The binding site on this HPt domain-containing protein posed a problem of mixed chemistry. Its helices presented aromatic and aliphatic side chains among acidic, basic and small polar ones, so a binder had to cover nonpolar surface without leaving nearby charges cut off from water and unpaired.

Target sequence: MSLESFPFHPSFDKEYIAELFDNEASYFLEIMEYFFNNIPTEMSELNETFASGDKLGFAKKLHKMSSMLGCVGQIEFSQLCKEVEKTFLQTQEFIIPQQKMIEDLQELLLHIQNDYDKIKMLTDEAQ

Starting design, a three-helix minibinder of 65 residues: SLIKVISKLIEHLIDDKDFELARPILDRFEKRVSDTGDENYPEYKRKLKELYRLIEESEDEYLRQ

In silico complex, binder last:
Amino acid sequence: MSLESFPFHPSFDKEYIAELFDNEASYFLEIMEYFFNNIPTEMSELNETFASGDKLGFAKKLHKMSSMLGCVGQIEFSQLCKEVEKTFLQTQEFIIPQQKMIEDLQELLLHIQNDYDKIKMLTDEAQ
Amino acid sequence: SLIKVISKLIEHLIDDKDFELARPILDRFEKRVSDTGDENYPEYKRKLKELYRLIEESEDEYLRQ
């Protein structure tokens, strides 16, 4: 199937995804599989840094989160993670509260999962 | 082609300085190339080796800054 024709949730940068994956759903699905295999551990570690008061650890986890989100076309949230990390390293303050970052990430992950499931179903049916 | 997509993806990750992520992703696509049994496999293997080297060289350059 063509990624250009898929009605992505607005959080996805569909033009970025189409260009990066040569409009091939199977390549995008491969990266999405990697993402979902790893994201539970990353979210758990992010929560642990917050619970323990390890603000530097939280910022470092945002760096890795930004990279993972970028790979699945979540460009806006990825850039937000980078900005929050950078500002913390410069000022020792988070411009967005840590709990709000976690909550927004959790909501975003639901949207990512929804579209992954739809793309996988459509790709499997085309076979 | 699969090699074109892999190259674009790795270059984007290098541009973002995401070297930790680039290598596991390249490993996944290397396995996919290997499993296809394509007659162009020797050429793909050479290009994959170039991408691994590109990641290593780009990371080394970044760390020297």

All structures and changes in binding described here were predicted, and none was measured. Each mutant was made from the running best, initially the starting design, and compared with it. All mutations were in the binder.

## Mutant 1

Lysine 8 to proline with aspartate 18 to glutamate ranked lower and was discarded. In helix 1, Lys8 had touched target Leu20, paired with Asp22 and hydrogen-bonded to the Glu19 backbone, while the binder's loop residue Asp18 had bonded to target Ser67. The mutant could not be placed reliably. Proline may have distorted the helix, although its effect was not isolated.

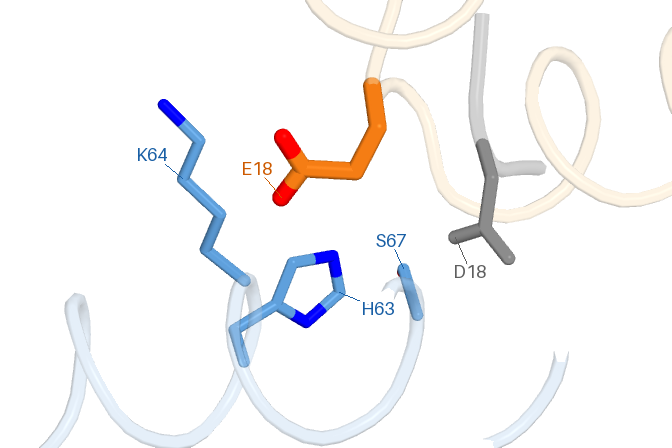
Aspartate 18 to glutamate, with the old side chain in gray, the new one in orange, and target His63, Lys64 and Ser67 in blue. Here and below, any dashes link polar atoms that lie close in one sampled model; the text follows the consensus of the predictions, so the two can differ.

## Mutant 2

For valine 5 to tyrosine and leucine 21 to methionine, the predicted effect was negative, and neither was kept. Val5 in helix 1 had rested against target Phe21 and Tyr27, and Leu21 in helix 2 against target Tyr34, Ser67, Met68 and Cys71. No dependable complex emerged, so crowding by the larger tyrosine remained only a possible explanation.

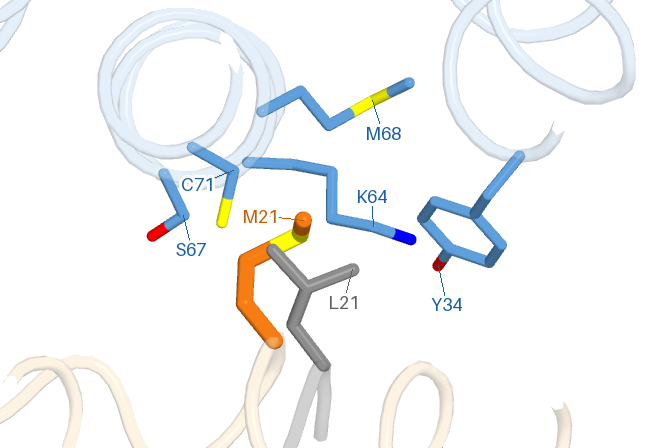
Leucine 21 to methionine, beside target Tyr34, Ser67, Met68 and Cys71.

## Mutant 3

The mutant carrying lysine 8 to leucine and leucine 9 to tyrosine was expected to be a far weaker binder and was dropped. Leu9 in helix 1 had nestled among target Leu20, Phe21 and Ile31. The new arrangement was uncertain, but tyrosine may have fitted that nonpolar patch poorly, and leucine could not reproduce the polar bonds of binder Lys8.

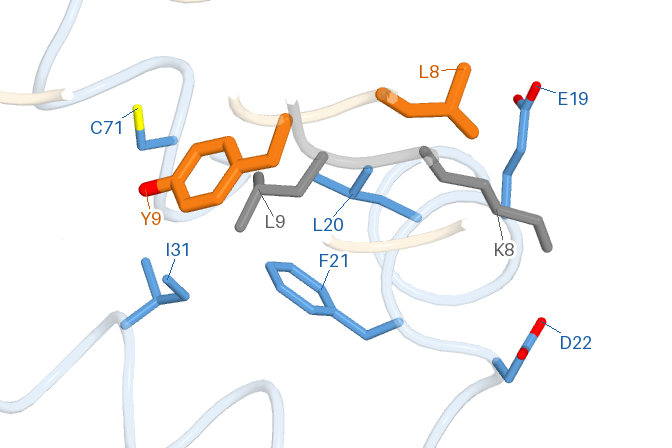
Leucine 9 to tyrosine and lysine 8 to leucine, near target Leu20, Phe21, Asp22 and Ile31.

## Mutant 4

Arginine 28 to leucine, phenylalanine 29 to methionine and leucine 54 to glutamate left the ranking about the same and were not retained. In helix 2, Leu28 still touched target Tyr34 and Met29 still touched target Ile31, but both lost target Glu30. The salt bridge from binder Arg28 therefore seemed dispensable. Position 54, in helix 3, had no lasting target contact either way.

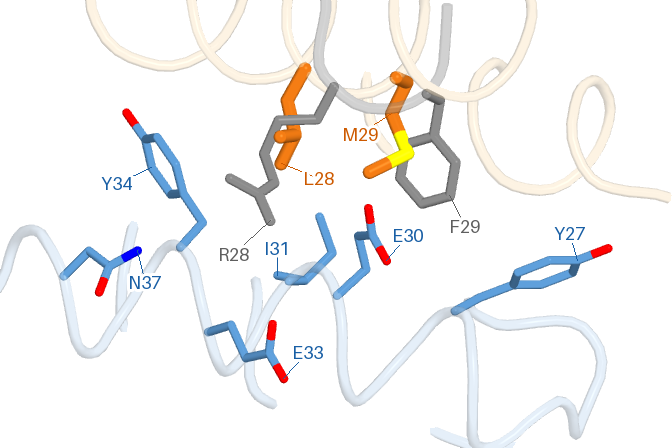
Arginine 28 to leucine and phenylalanine 29 to methionine, near target Glu30, Ile31 and Tyr34.

## Mutant 5

Valine 5 to glutamine with arginine 32 to phenylalanine had a negative predicted effect and was set aside. Arg32 in helix 2 had hydrogen-bonded to target Ser26 and leaned on Tyr27. Phenylalanine could not supply that side-chain bond, and glutamine brought a polar group to a position facing aromatic rings. Without a trustworthy structure, either explanation was tentative.

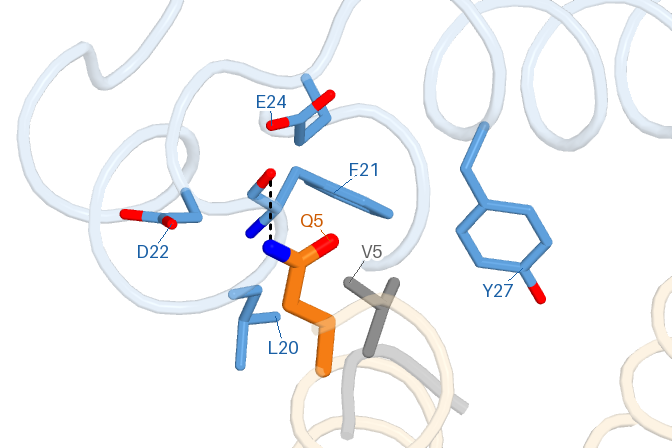
Valine 5 to glutamine, beside target Phe21 and Tyr27.

## Mutant 6

Leucine 2 to phenylalanine, valine 5 to tyrosine and isoleucine 25 to leucine together ranked lower, leaving the running best in place. Binder Leu2 and Val5 had shared target Tyr27, while Ile25 in helix 2 had met target Ile31. The binding geometry was unresolved, though two added rings may have overfilled the space beside helix 1.

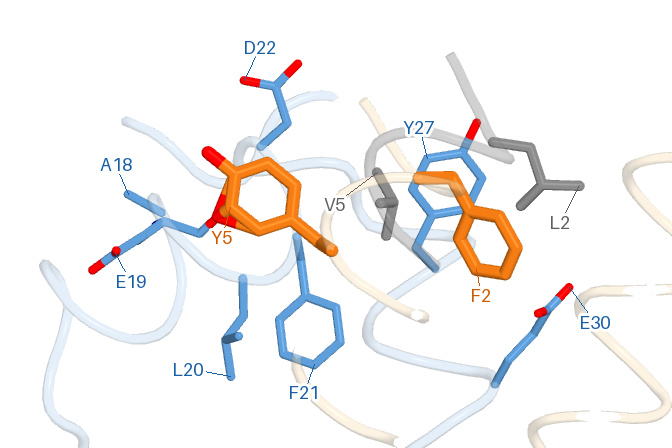
Valine 5 to tyrosine and leucine 2 to phenylalanine, near target Phe21 and Tyr27.

## Mutant 7

The predicted effect of aspartate 18 to asparagine and phenylalanine 29 to leucine was neutral, and neither was adopted. Binder Asn18 preserved the hydrogen bond to target Ser67. Binder Leu29 stayed on target Ile31 but left Glu30, which gained contacts from binder Arg28 and Arg32. In this background, the loop apparently did not need a charge at position 18.

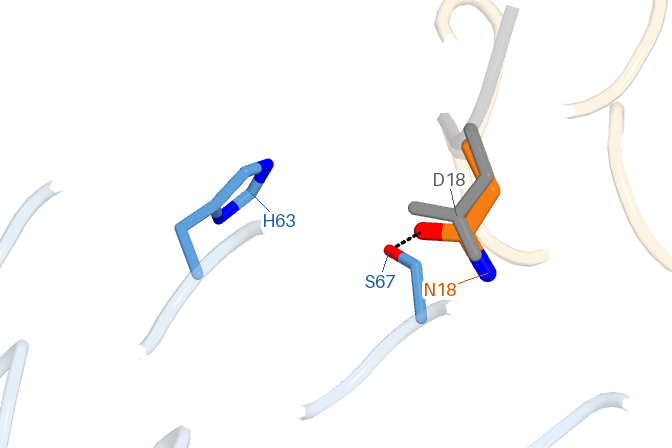
Aspartate 18 to asparagine, beside target His63 and Ser67.

## Mutant 8

Valine 5 to isoleucine, phenylalanine 29 to tryptophan and arginine 32 to glutamine were expected to give a weaker binder and were rejected. The original residues had together covered target Phe21, Tyr27, Glu30 and Ile31, and their replacements could not be positioned with confidence. Every mutant that enlarged binder Val5 had ranked lower, suggesting limited room, although other mutations always accompanied it.

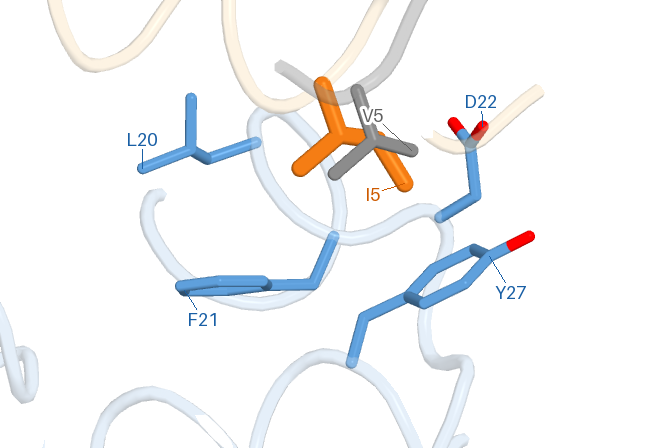
Valine 5 to isoleucine, beside target Leu20, Phe21 and Tyr27.

## Mutant 9

With leucine 13 to alanine, proline 24 to glycine and phenylalanine 29 to tyrosine, the design ranked far higher and became the running best. Position 13 in helix 1 gave up target Cys71, Gly24 in helix 2 only grazed target Tyr34, and binder Tyr29 retained target Glu30 and Ile31. Elsewhere, binder Asp16 reached target Ser67, and binder Asp18 formed a salt bridge with target Lys64. Trimming a side chain and removing a helical proline may have let the intervening loop settle closer, but no single mutation could be credited.

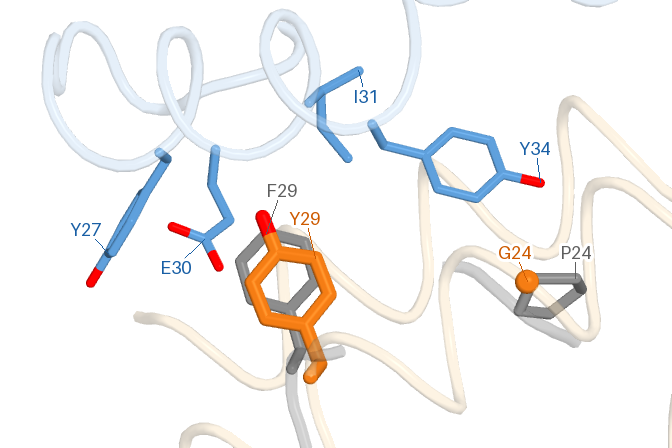
Phenylalanine 29 to tyrosine and proline 24 to glycine, near target Glu30, Ile31 and Tyr34.

## Mutant 10

Leucine 9 to isoleucine with aspartate 18 to tyrosine had a strongly negative predicted effect and was discarded. Binder Asp18 had engaged both Lys64 and Ser67 of the target, and tyrosine lacked the charge for the salt bridge. Isoleucine's branching may also have disturbed the packing of helix 1, but no reliable model was available to separate these possibilities.

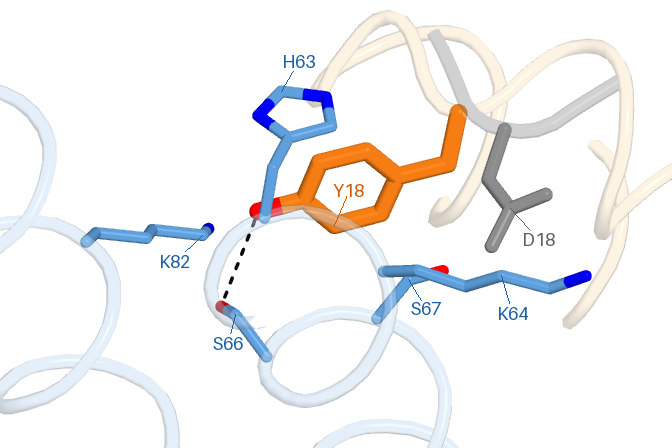
Aspartate 18 to tyrosine, beside target His63, Lys64 and Ser67.

## Mutant 11

The mutant with aspartate 16 to methionine and arginine 28 to phenylalanine was expected to be a far stronger binder and became the running best. Met16 in helix 1 kept a backbone hydrogen bond to target His63 and lay against Ser66, Ser67 and Lys82, giving up the salt bridge to Lys82. Binder Phe28 covered target Glu30 and Tyr34 without arginine's polar bonds. Binder Ile25 also reached target Tyr34 and binder Arg32 paired with target Glu33, while binder His12 lost its bond to target Tyr16. Broader packing plausibly outweighed the lost polar contacts, though neither mutation was tested alone.

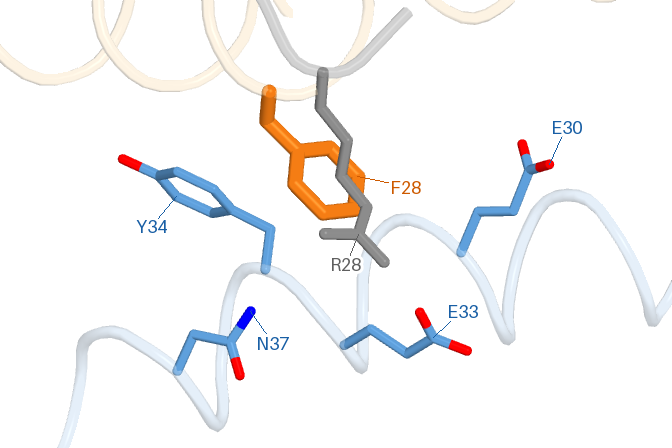
Arginine 28 to phenylalanine, beside target Glu30, Glu33, Tyr34 and Asn37.

## Mutant 12

Alanine 22 to glycine with serine 58 to alanine ranked about level with the running best and was not kept. Neither position, in helices 2 and 3 respectively, contacted the target consistently before or after. Binder Leu21 slipped off target Met68 at no evident cost.

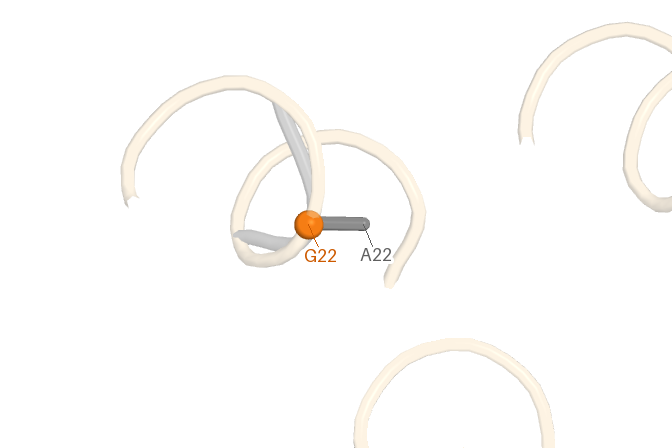
Alanine 22 to glycine, with no target residue near enough to draw.

## Mutant 13

Lysine 4 to serine and leucine 63 to isoleucine had a neutral predicted effect and were not carried forward. Position 4 in helix 1 only brushed target Asp22 with either side chain, and position 63 in helix 3 stayed out of the interface. Binder Lys8 gained a salt bridge to target Asp22 without apparent benefit.

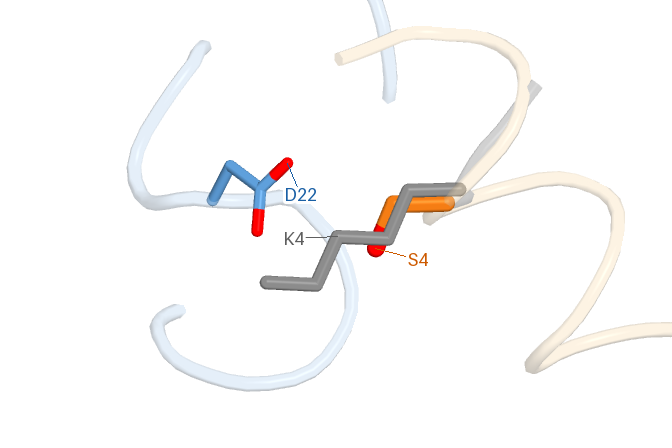
Lysine 4 to serine, beside target Asp22.

## Mutant 14

Methionine 16 to asparagine, phenylalanine 28 to tyrosine and tyrosine 29 to phenylalanine ranked far lower and were dropped. Binder Asn16 hydrogen-bonded to target Ser67 but lost methionine's packing. Binder Tyr28 kept target Tyr34 but left Glu30, while binder Phe29 added target Ile31. The bridge from binder Asp18 to target Lys64 also disappeared, as did the contact of binder His12 with target Gly70. Loosening around the loop was a plausible cause, though the aromatic exchanges may have contributed.

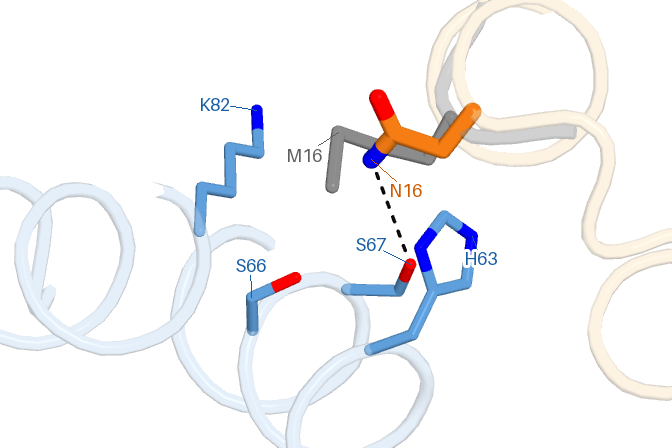
Methionine 16 to asparagine, beside target His63, Ser66, Ser67 and Lys82.

## Mutant 15

Lysine 4 to serine, serine 34 to lysine and leucine 63 to isoleucine left expected binding about unchanged, and the running best stood. The only addition to mutant 13, Lys34 in helix 2, made no persistent target contact. Binder Lys8 again paired with target Asp22, and binder His12 reached target Cys71, neither to any clear advantage.

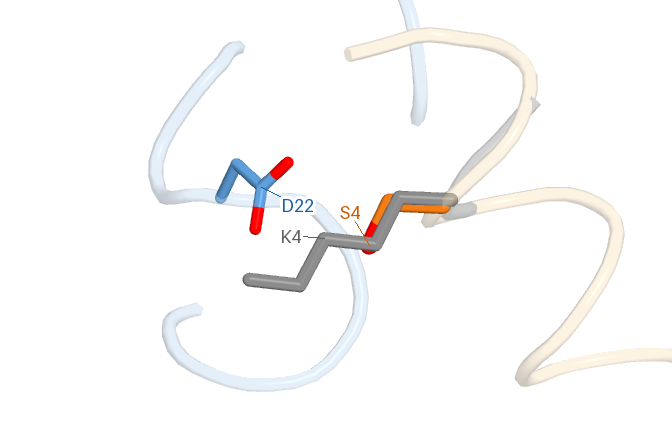
Lysine 4 to serine in this mutant, shown with target Asp22.

## Mutant 16

For aspartate 35 to alanine and asparagine 40 to glutamate, the predicted effect was negative, and both were rejected. These positions, in helix 2 and the following loop, had no stable target contact in either form. Nevertheless, binder Leu2 and Lys8 lost hydrogen bonds to target Tyr27 and Glu19, binder Leu9 left target Phe21, and binder Glu20 approached the like charge of target Glu42. The contacts did not explain how the mutations caused these shifts.

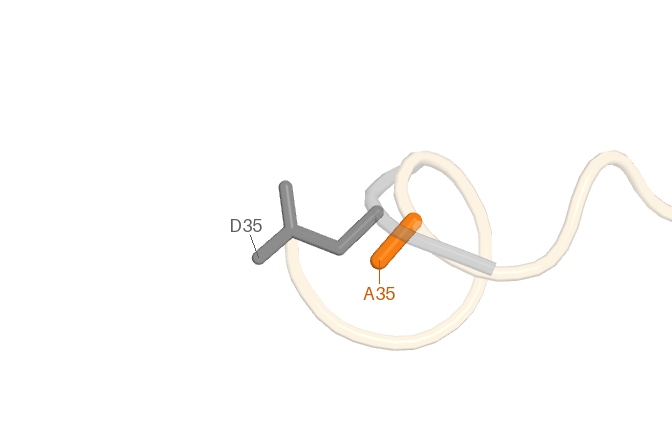
Aspartate 35 to alanine, with no target residue close enough to show.

## Mutant 17

Serine 34 to lysine, arginine 46 to alanine and glutamate 59 to tyrosine ranked about the same and were not adopted. None of these positions in helices 2 and 3 engaged the target steadily before or after, consistent with the neutral result.

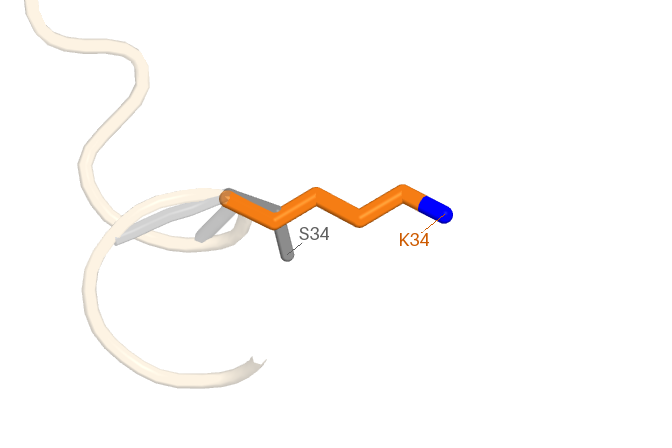
Serine 34 to lysine, with no target residue within drawing range.

## The final design

The best design overall was mutant 11, which ranked far higher than the start and had a confidently predicted interface. It carried leucine 13 to alanine, aspartate 16 to methionine, proline 24 to glycine, arginine 28 to phenylalanine and phenylalanine 29 to tyrosine.

Final sequence: SLIKVISKLIEHAIDMKDFELARGILDFYEKRVSDTGDENYPEYKRKLKELYRLIEESEDEYLRQ

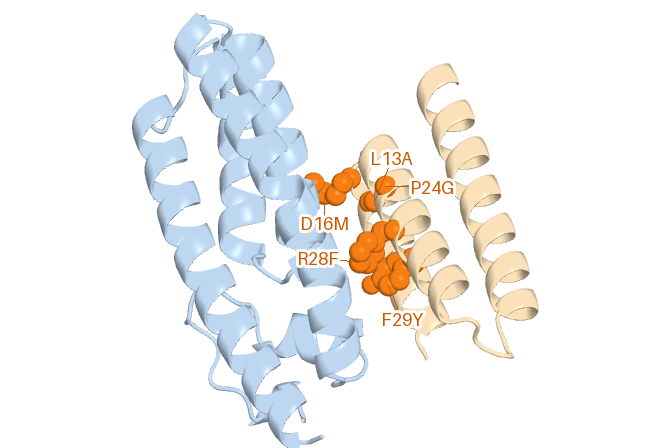
The final complex, with the target in pale blue, the binder in pale orange and side chains that differ from the start as orange spheres.

The predictions favored a nonpolar binding face edged with polar partners. In helix 1, aliphatic Leu2, Val5 and Leu9 covered target Phe21, Tyr27, Ile31 and Cys71, while binder Lys8 and His12 bonded to the target backbone. In helix 2, aliphatic Leu21 and Ile25 and aromatic Phe28 gathered on target Tyr34, with binder Tyr29 against target Glu30. Acidic binder residues Asp18 and Glu20 complemented target Lys64, and basic binder Arg32 complemented target Glu30 and Glu33.

The favored combinations also placed small residues at binder positions 13 and 24 and a flexible, nonpolar methionine at 16, against target Ser66, Ser67 and Lys82. Because mutations came in groups, these preferences remained inferences. The predictions argued against combinations that enlarged binder Val5, replaced Lys8, Leu9 or Arg32, put a short polar residue at 16, or broke the pairing of binder Asp18 with target Lys64 once it had formed.